The target was the response regulator with CheY-like receiver, AAA-type ATPase, and DNA-binding domains from Terriglobus roseus, possibly just one domain of it: MQFTGVRAFVVDDDVIVASTLAAILRLHGFAVRYYIDPTEALADALVDPPNLLVSDVIMPILSGIDLALQIKALCPDCKILLFSGQADTVDFVQDAQRVDANLHIMPKPMKPSMLLEVISQKLMQN

The starting nanobody, numbered sequentially along its chain, was: QVQLQESGGGLVQAGGSLRLSCAASGRTIIYYDMGWFRQAPGKEREFVAAIDPSGLDTKYVDSVKGRFTISRDNSKNTVYLEMNSLKPEDTAVYYCGAERPGRGDWESEKTIDYWGQGTQVTVSS

Structure prediction before any mutation:
């Protein structure tokens, strides 16, 4: 499965999680940048928005939901995949879905093969 | 602030092997993409190899692929360059570098935030 030319941002305040996900995506052809600071991801997206955002929901300063909403405002075609391992994200999900029902939040942990399959399905939704 | 100290350089005959180490202090290297660069006399400093925080993603300049291996041990706060099948053209000062993670610009020395002092590698025929 190859995604050559697809630009992705991976955002997670855990540097090992972010770098691991980025490495997996690069093996499948993505042009990937990863960030442990969501505000840096947003700043870069203002200059050159990605085709795909893969982000944790719970992060300091700027949540993955807020990050995703701001990036979609810049680039409505950007595909969004959010991860949550916490029941406390239910409130964030409900609030985000009132604004954009198309936000997809997935449970942690997820096997790399399942992640790639979900991403492939999202990218084919043209 | 990260301080980087290279070691393991020296004189070796062509075909030989060396293992360079880059010991870090001040901060853990888990938060950095780490790399090796080298500068031969009269030449510009060039990219050799890089490795991400997870250790899963590595990159090499074509001339060293299959001969050099970059690795990191985050628990020892150290990065290594294992150099095999050394050639006279590998003669250079080797520098360890650290840059903020995730940018994918590993080949550019302009994004390196911290540099070591360098260690001399000399390969004789």
């Amino acid at each position: 499965m190859q995604f050559t030319g697809v630009r992705a941002f991976v955002v997670d305040d855990d540097v090992i999680v972010a770098s691991t996900l980025a490495a997996i995506l690069r093996l499948h052809g993505f042009a990937v940048r990863y960030y442990i600071d969501p505000t840096e991801a947003l700043a870069d997206a203002l200059v050159d928005p990605p085709n795909l955002l893969v982000s944790d929901v719970i992060m300091p300063i700027l949540s993955g939901i807020d990050l995703a909403l701001q990036i979609k405002a810049l680039c409505p075609d950007c595909k969004i995949l959010l991860f949550s391992g916490q029941a406390d994200t239910v409130d964030f999900v409900q609030d985000a879905q009132r604004v954009d029902a198309n936000l997809h939040i997935m449970p942690k942990p997820m096997k790399p093969s399942m992640l790639l399959e979900v991403i492939s399905q999202k990218l084919m939704q043209n | 602030q990260v301080q980087l100290q290279e070691s393991g350089g020296g004189l070796v005959q062509a075909g030989g092997s060396l293992r360079l180490s880059c010991a870090a202090s001040g901060r853990t290297i888990i938060y950095y993409d780490m790399g090796w660069f080298r500068q031969a006399p009269g030449k510009e400093r060039e990219f050799v190899a890089a490795i991400d925080p997870s250790g899963l993603d590595t990159k090499y300049v074509d001339s060293v692929k299959g001969r050099f291996t970059i690795s990191r041990d985050n628990s020892k706060n150290t990065v290594y360059l294992e150099m095999n099948s050394l050639k006279p053209e590998d003669t250079a000062v080797y520098y360890c570098g650290a840059e903020r993670p995730g940018r994918g610009d590993w080949e550019s020395e302009k994004t390196i935030d911290y540099w070591g002092q360098g260690t001399q590698v000399t390969v004789s025929s």

All structures and binding effects here were computed and would need confirming by experiment.

The first mutant changed the nanobody's CDR3: E to R at position 99, P to A at 101, W to M at 106 and I to Y at 112. It was a poorer predicted binder than the starting design. P101 had packed against target Y34, W106 had grazed target R26, and the other two had lacked steady contacts. Alanine may have loosened the loop, but the mutant had no reliable pose to inspect.

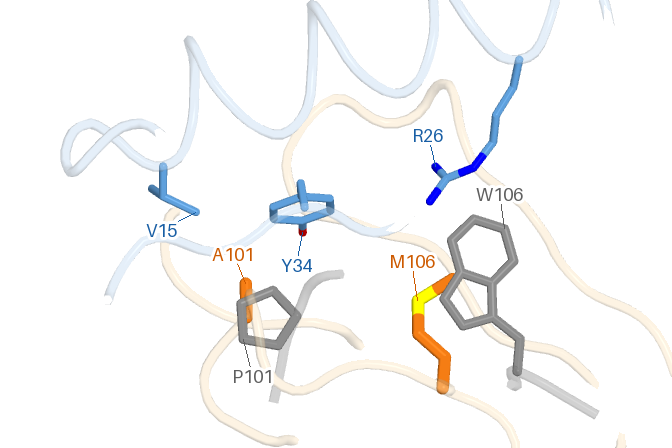
P to A at 101 and W to M at 106 near target V15, R26 and Y34, with old side chains gray, new ones orange and target residues blue. The close-ups each come from a single predicted structure, whose polar contacts are dashed; some don't hold up in repeat predictions, and the text doesn't count them.

Substituting P to V at position 53 in CDR2 and R to D at 103 in CDR3 was predicted to diminish binding. P53 had rested on target V15 and S19, while R103 had formed salt bridges with target E40 and D44, despite lying near target R33. The new placement was uncertain, but aspartate could have repelled those acids.

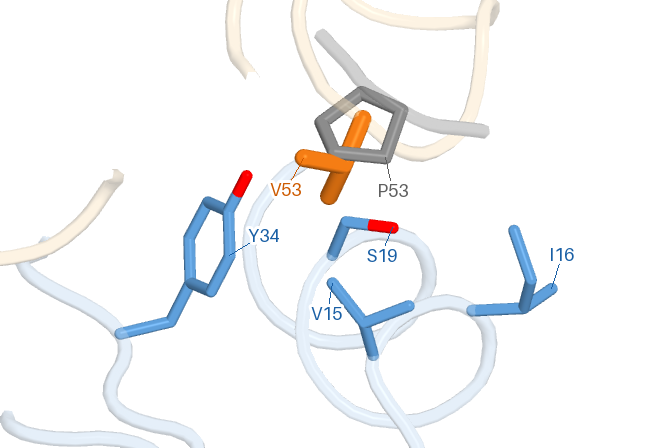
P to V at 53, overlaid on the earlier pose, near target V15, S19 and Y34.

A mutant with D to Y at position 52, P to S at 53, S to A at 54 and G to N at 104 was inferior by the score. D52 had only skimmed the target, and G104 had made no steady contact. P53 and S54, however, had packed along the target helix, with a backbone hydrogen bond joining S54 to target S19. Remodelling this turn may explain why no dependable pose emerged.

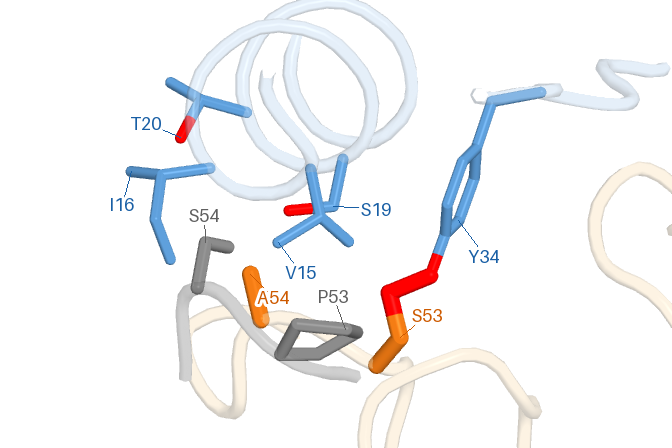
P to S at 53 and S to A at 54 near target V15, S19 and T20.

With S to R at position 54 and G to A at 102, the nanobody was less likely to bind, by the model. S54 had fitted against target S19 and T20, and G102 had hydrogen bonded to target Y34, backbone to backbone. Larger residues might have crowded either spot, though the docking was too uncertain to tell.

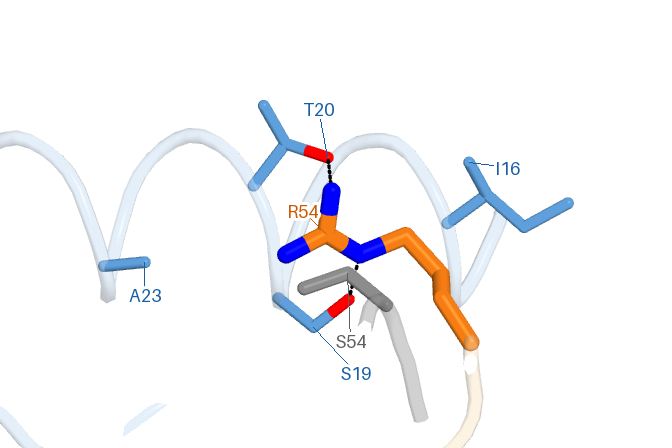
S to R at 54 near target S19, T20 and A23.

Combining D to N at position 33 in CDR1 with G to S at 102 gave a poorer predicted binder. Both original residues had hydrogen bonded to target Y34, and the mutant could not be placed confidently. The starting design remained the current lead.

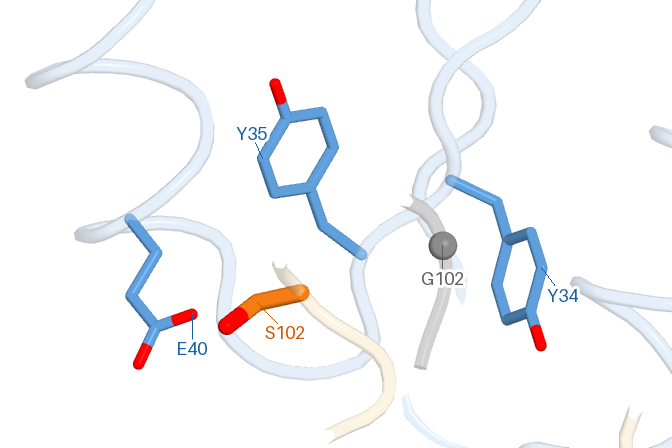
G to S at 102, overlaid on the earlier pose, near target Y34, Y35 and E40.

The pair T to S at position 28 and D to Y at 57 was predicted to boost binding greatly. Neither residue at 28 held a steady contact. D57 had touched target A23 and formed a salt bridge with R26, whereas Y57 packed across target A23, R26 and L27. Binder D33 also gained packing against target Y34. The broad ring probably suited this largely nonpolar patch, although it was not tested alone. This mutant became the current lead.

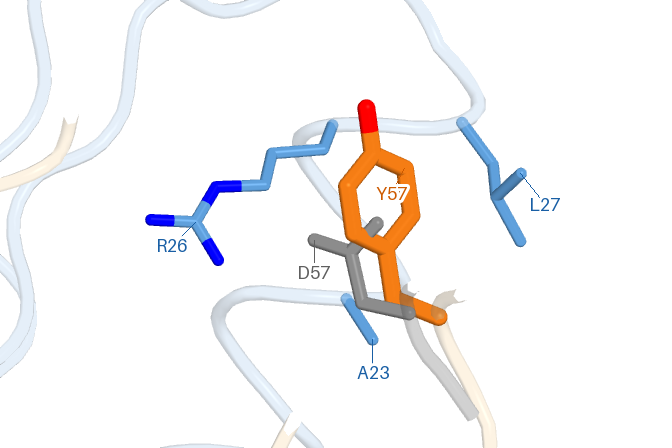
D to Y at 57 beside target A23, R26 and L27.

Next came E to Q at position 99, R to K at 103, E to R at 107 and I to Y at 112, together superior by the score. R103 had only brushed target R33 in the current lead, while K103 made a backbone hydrogen bond to it. That bond may have helped, since the other three positions had no steady contact before or after. All four substitutions were kept.

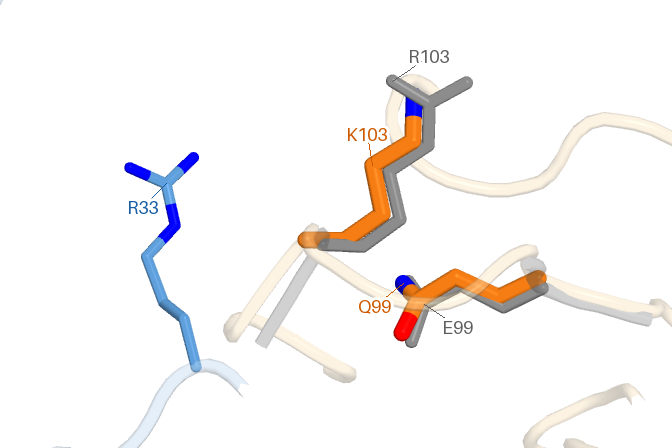
R to K at 103 and E to Q at 99, with target R33.

Adding W to M at position 106 and K to D at 110 produced a better predicted binder, which became the current lead. Methionine grazed target R26 as tryptophan had, and position 110 stayed free of steady contacts, so the gain was unexplained. Both M106 and Y112 had appeared in the first mutant, a reminder that a losing combination can contain acceptable substitutions.

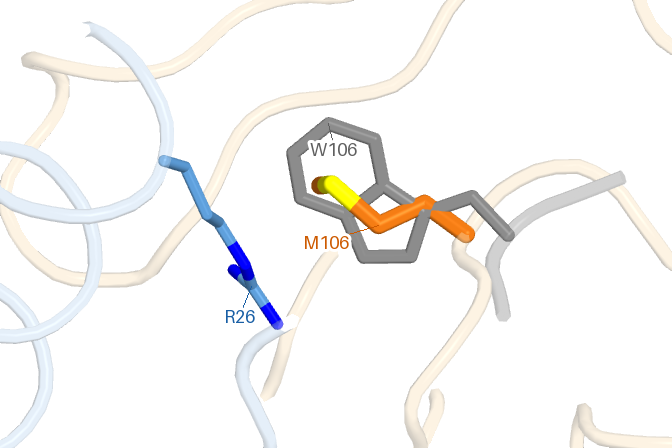
W to M at 106 near target R26.

Changing Y to F at position 32 and S to P at 108 left predicted binding about the same. Binder position 32 lost a faint touch on target Y34, and 108 had no steady contact either way. The current lead was retained.

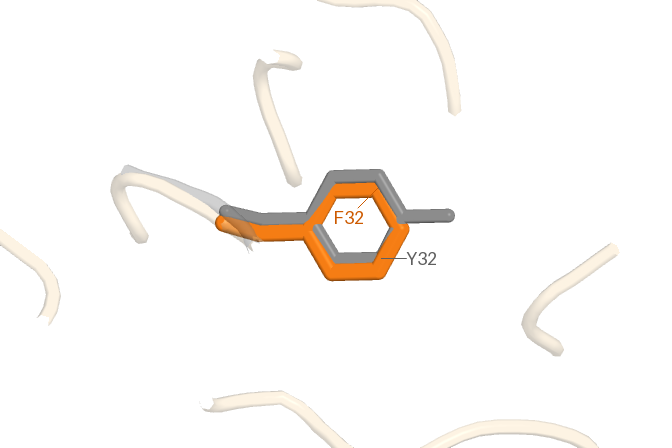
Y to F at 32, with no target residue close enough to draw.

A mutant carrying Y to L at position 32 and Y to R at 57 was far less likely to bind, by the model, and had no trustworthy pose. Y32 had been marginal, but Y57 had covered target A23, R26 and L27. Arginine plausibly gave up that packing while bringing positive charge near target R26.

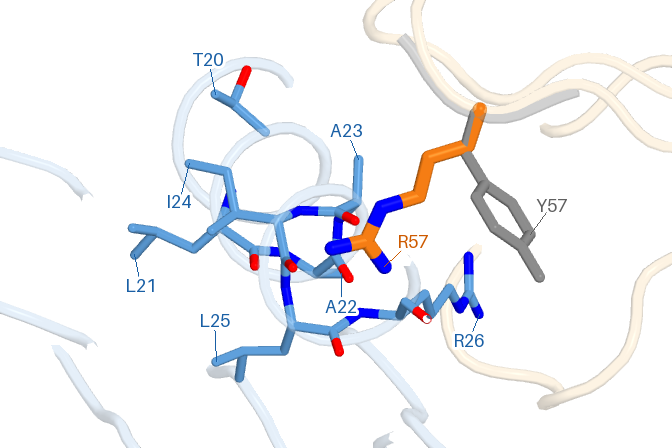
Y to R at 57, overlaid on the earlier pose, near target T20, A23 and R26.

Pairing Y to F at position 32 with E to L at 109 was about level with the current lead by the score and was not adopted. The light contact with target Y34 again disappeared, and neither residue at 109 engaged the target steadily.

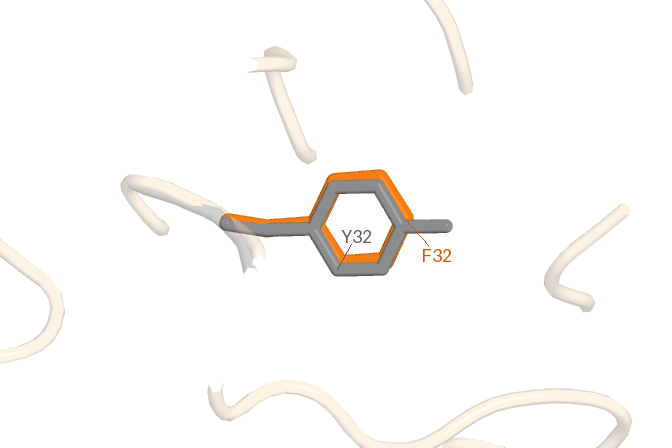
Y to F at 32, with no target residue within drawing range.

Together, S to P at position 108 and E to L at 109 also made little predicted difference and were set aside. Neither position had steady contacts before or after, which probably explained the tolerance.

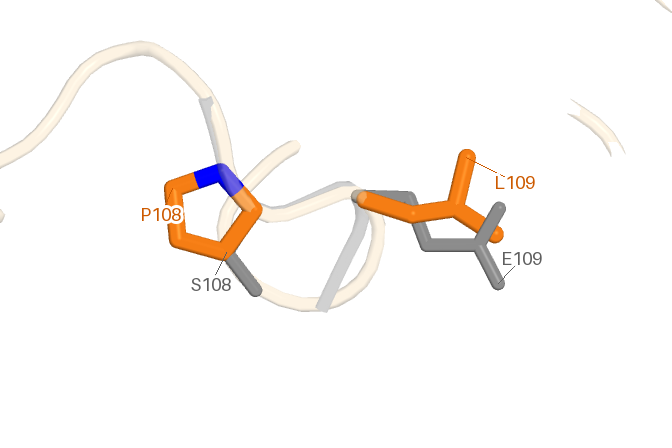
S to P at 108 and E to L at 109, with no target residue near enough to show.

The substitutions Y to H at position 31, P to V at 53, Y to F at 57 and K to L at 103 made a far poorer predicted binder. Y31 had packed on target V15, P53 on target V15, S19 and Y34, and Y57 on its helical patch. K103 was by now touching the target only lightly. With no reliable pose and several contact residues replaced, the loss could not be assigned to any one.

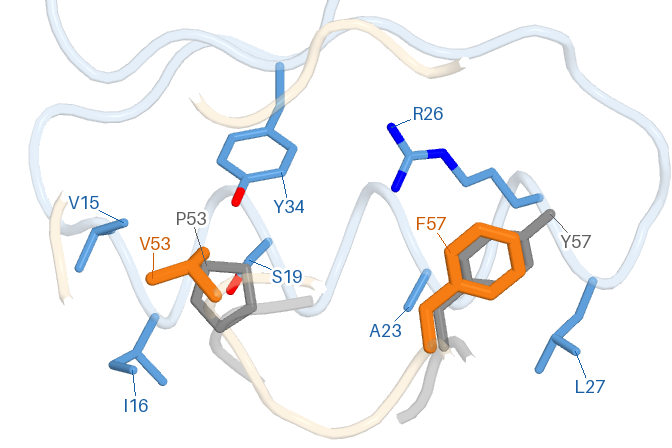
P to V at 53 and Y to F at 57 near target V15, S19, A23, R26 and L27.

Introducing P to K at position 53, L to V at 56, R to K at 100 and P to I at 101 was predicted to diminish binding sharply. L56 had packed on target T20, and R100 had grazed target E40. Both prolines had lain against target Y34, with P101 also reaching target I36. Losing their rigid rings may have unsettled both loops, though the new arrangement was uncertain.

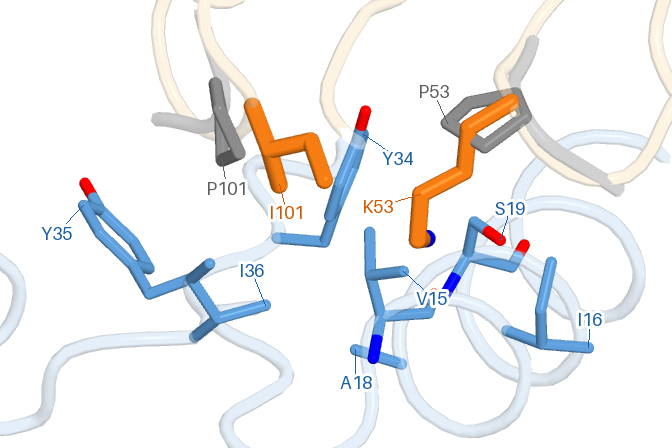
P to K at 53 and P to I at 101, overlaid on the earlier pose, near target V15, S19, Y34 and I36.

The mutant with P to Q at position 53, Y to E at 57, G to R at 102 and G to A at 104 was far inferior by the score and lacked a credible pose. It put polar side chains at two packing sites. It also replaced G102, which had made backbone hydrogen bonds to target R33 and Y34, and G104, which had skimmed target V32 and R33. Arginine at 102 may have hindered that close approach.

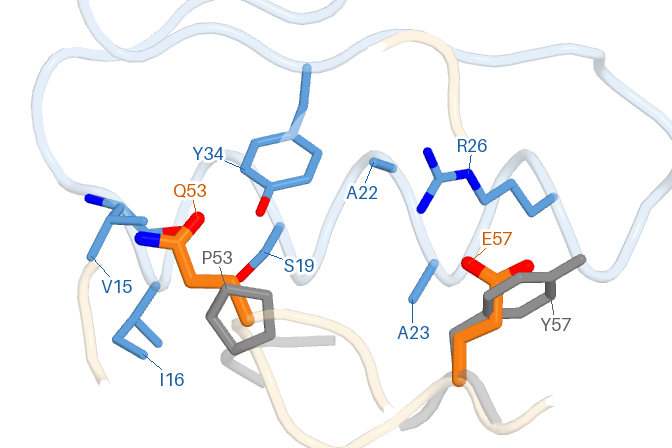
P to Q at 53 and Y to E at 57, overlaid on the earlier pose, near target V15, S19, A23 and R26.

With L to R at position 56 and G to F at 104, the nanobody was much less likely to bind, by the model. R56 still packed on target T20, and F104 turned glycine's light touch into packing on target R33. However, binder S54 lost its backbone hydrogen bond to target S19, suggesting that the added bulk disturbed the fit.

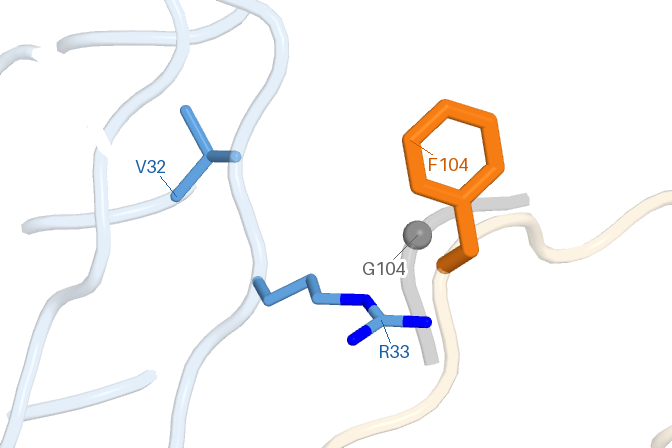
G to F at 104 beside target V32 and R33.

The best design was the current lead established by the eighth mutant, a far better predicted binder than the start, with a confidently modelled interface. It carried S28, Y57, Q99, K103, M106, R107, D110 and Y112: QVQLQESGGGLVQAGGSLRLSCAASGRSIIYYDMGWFRQAPGKEREFVAAIDPSGLYTKYVDSVKGRFTISRDNSKNTVYLEMNSLKPEDTAVYYCGAQRPGKGDMRSEDTYDYWGQGTQVTVSS

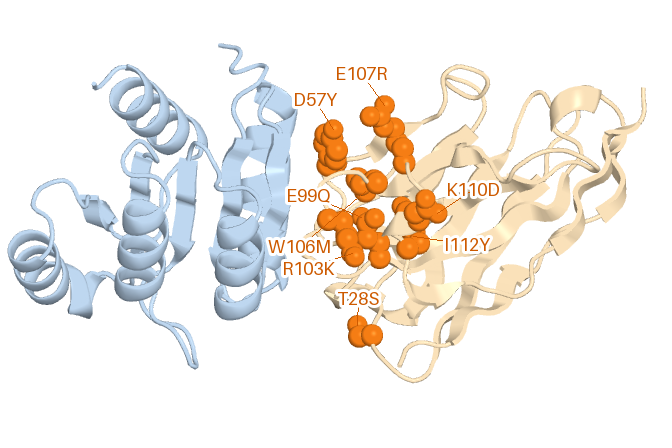
The final complex, with the target pale blue, the nanobody pale orange and side chains differing from the start as orange spheres.

The predictions favored a binder that covered the target helix from V15 to L27 and gripped the strand around Y34. On the helix, that meant hydrophobic I30 and Y31 against target V15, compact P53 and S54 against target S19, L56 against target T20, and tyrosine at 57 across target A23, R26 and L27. At the strand, it meant D33 hydrogen bonding to target Y34, P101 packing on target Y34 and I36, and glycine at 102 for close backbone bonding.

Binder positions 108 and 109 tolerated change, as did phenylalanine at 32. The predictions argued against charge at 57, replacing either interface proline, enlarging 102, or adding bulk at 56 and 104 together, although these warnings all came from combined substitutions.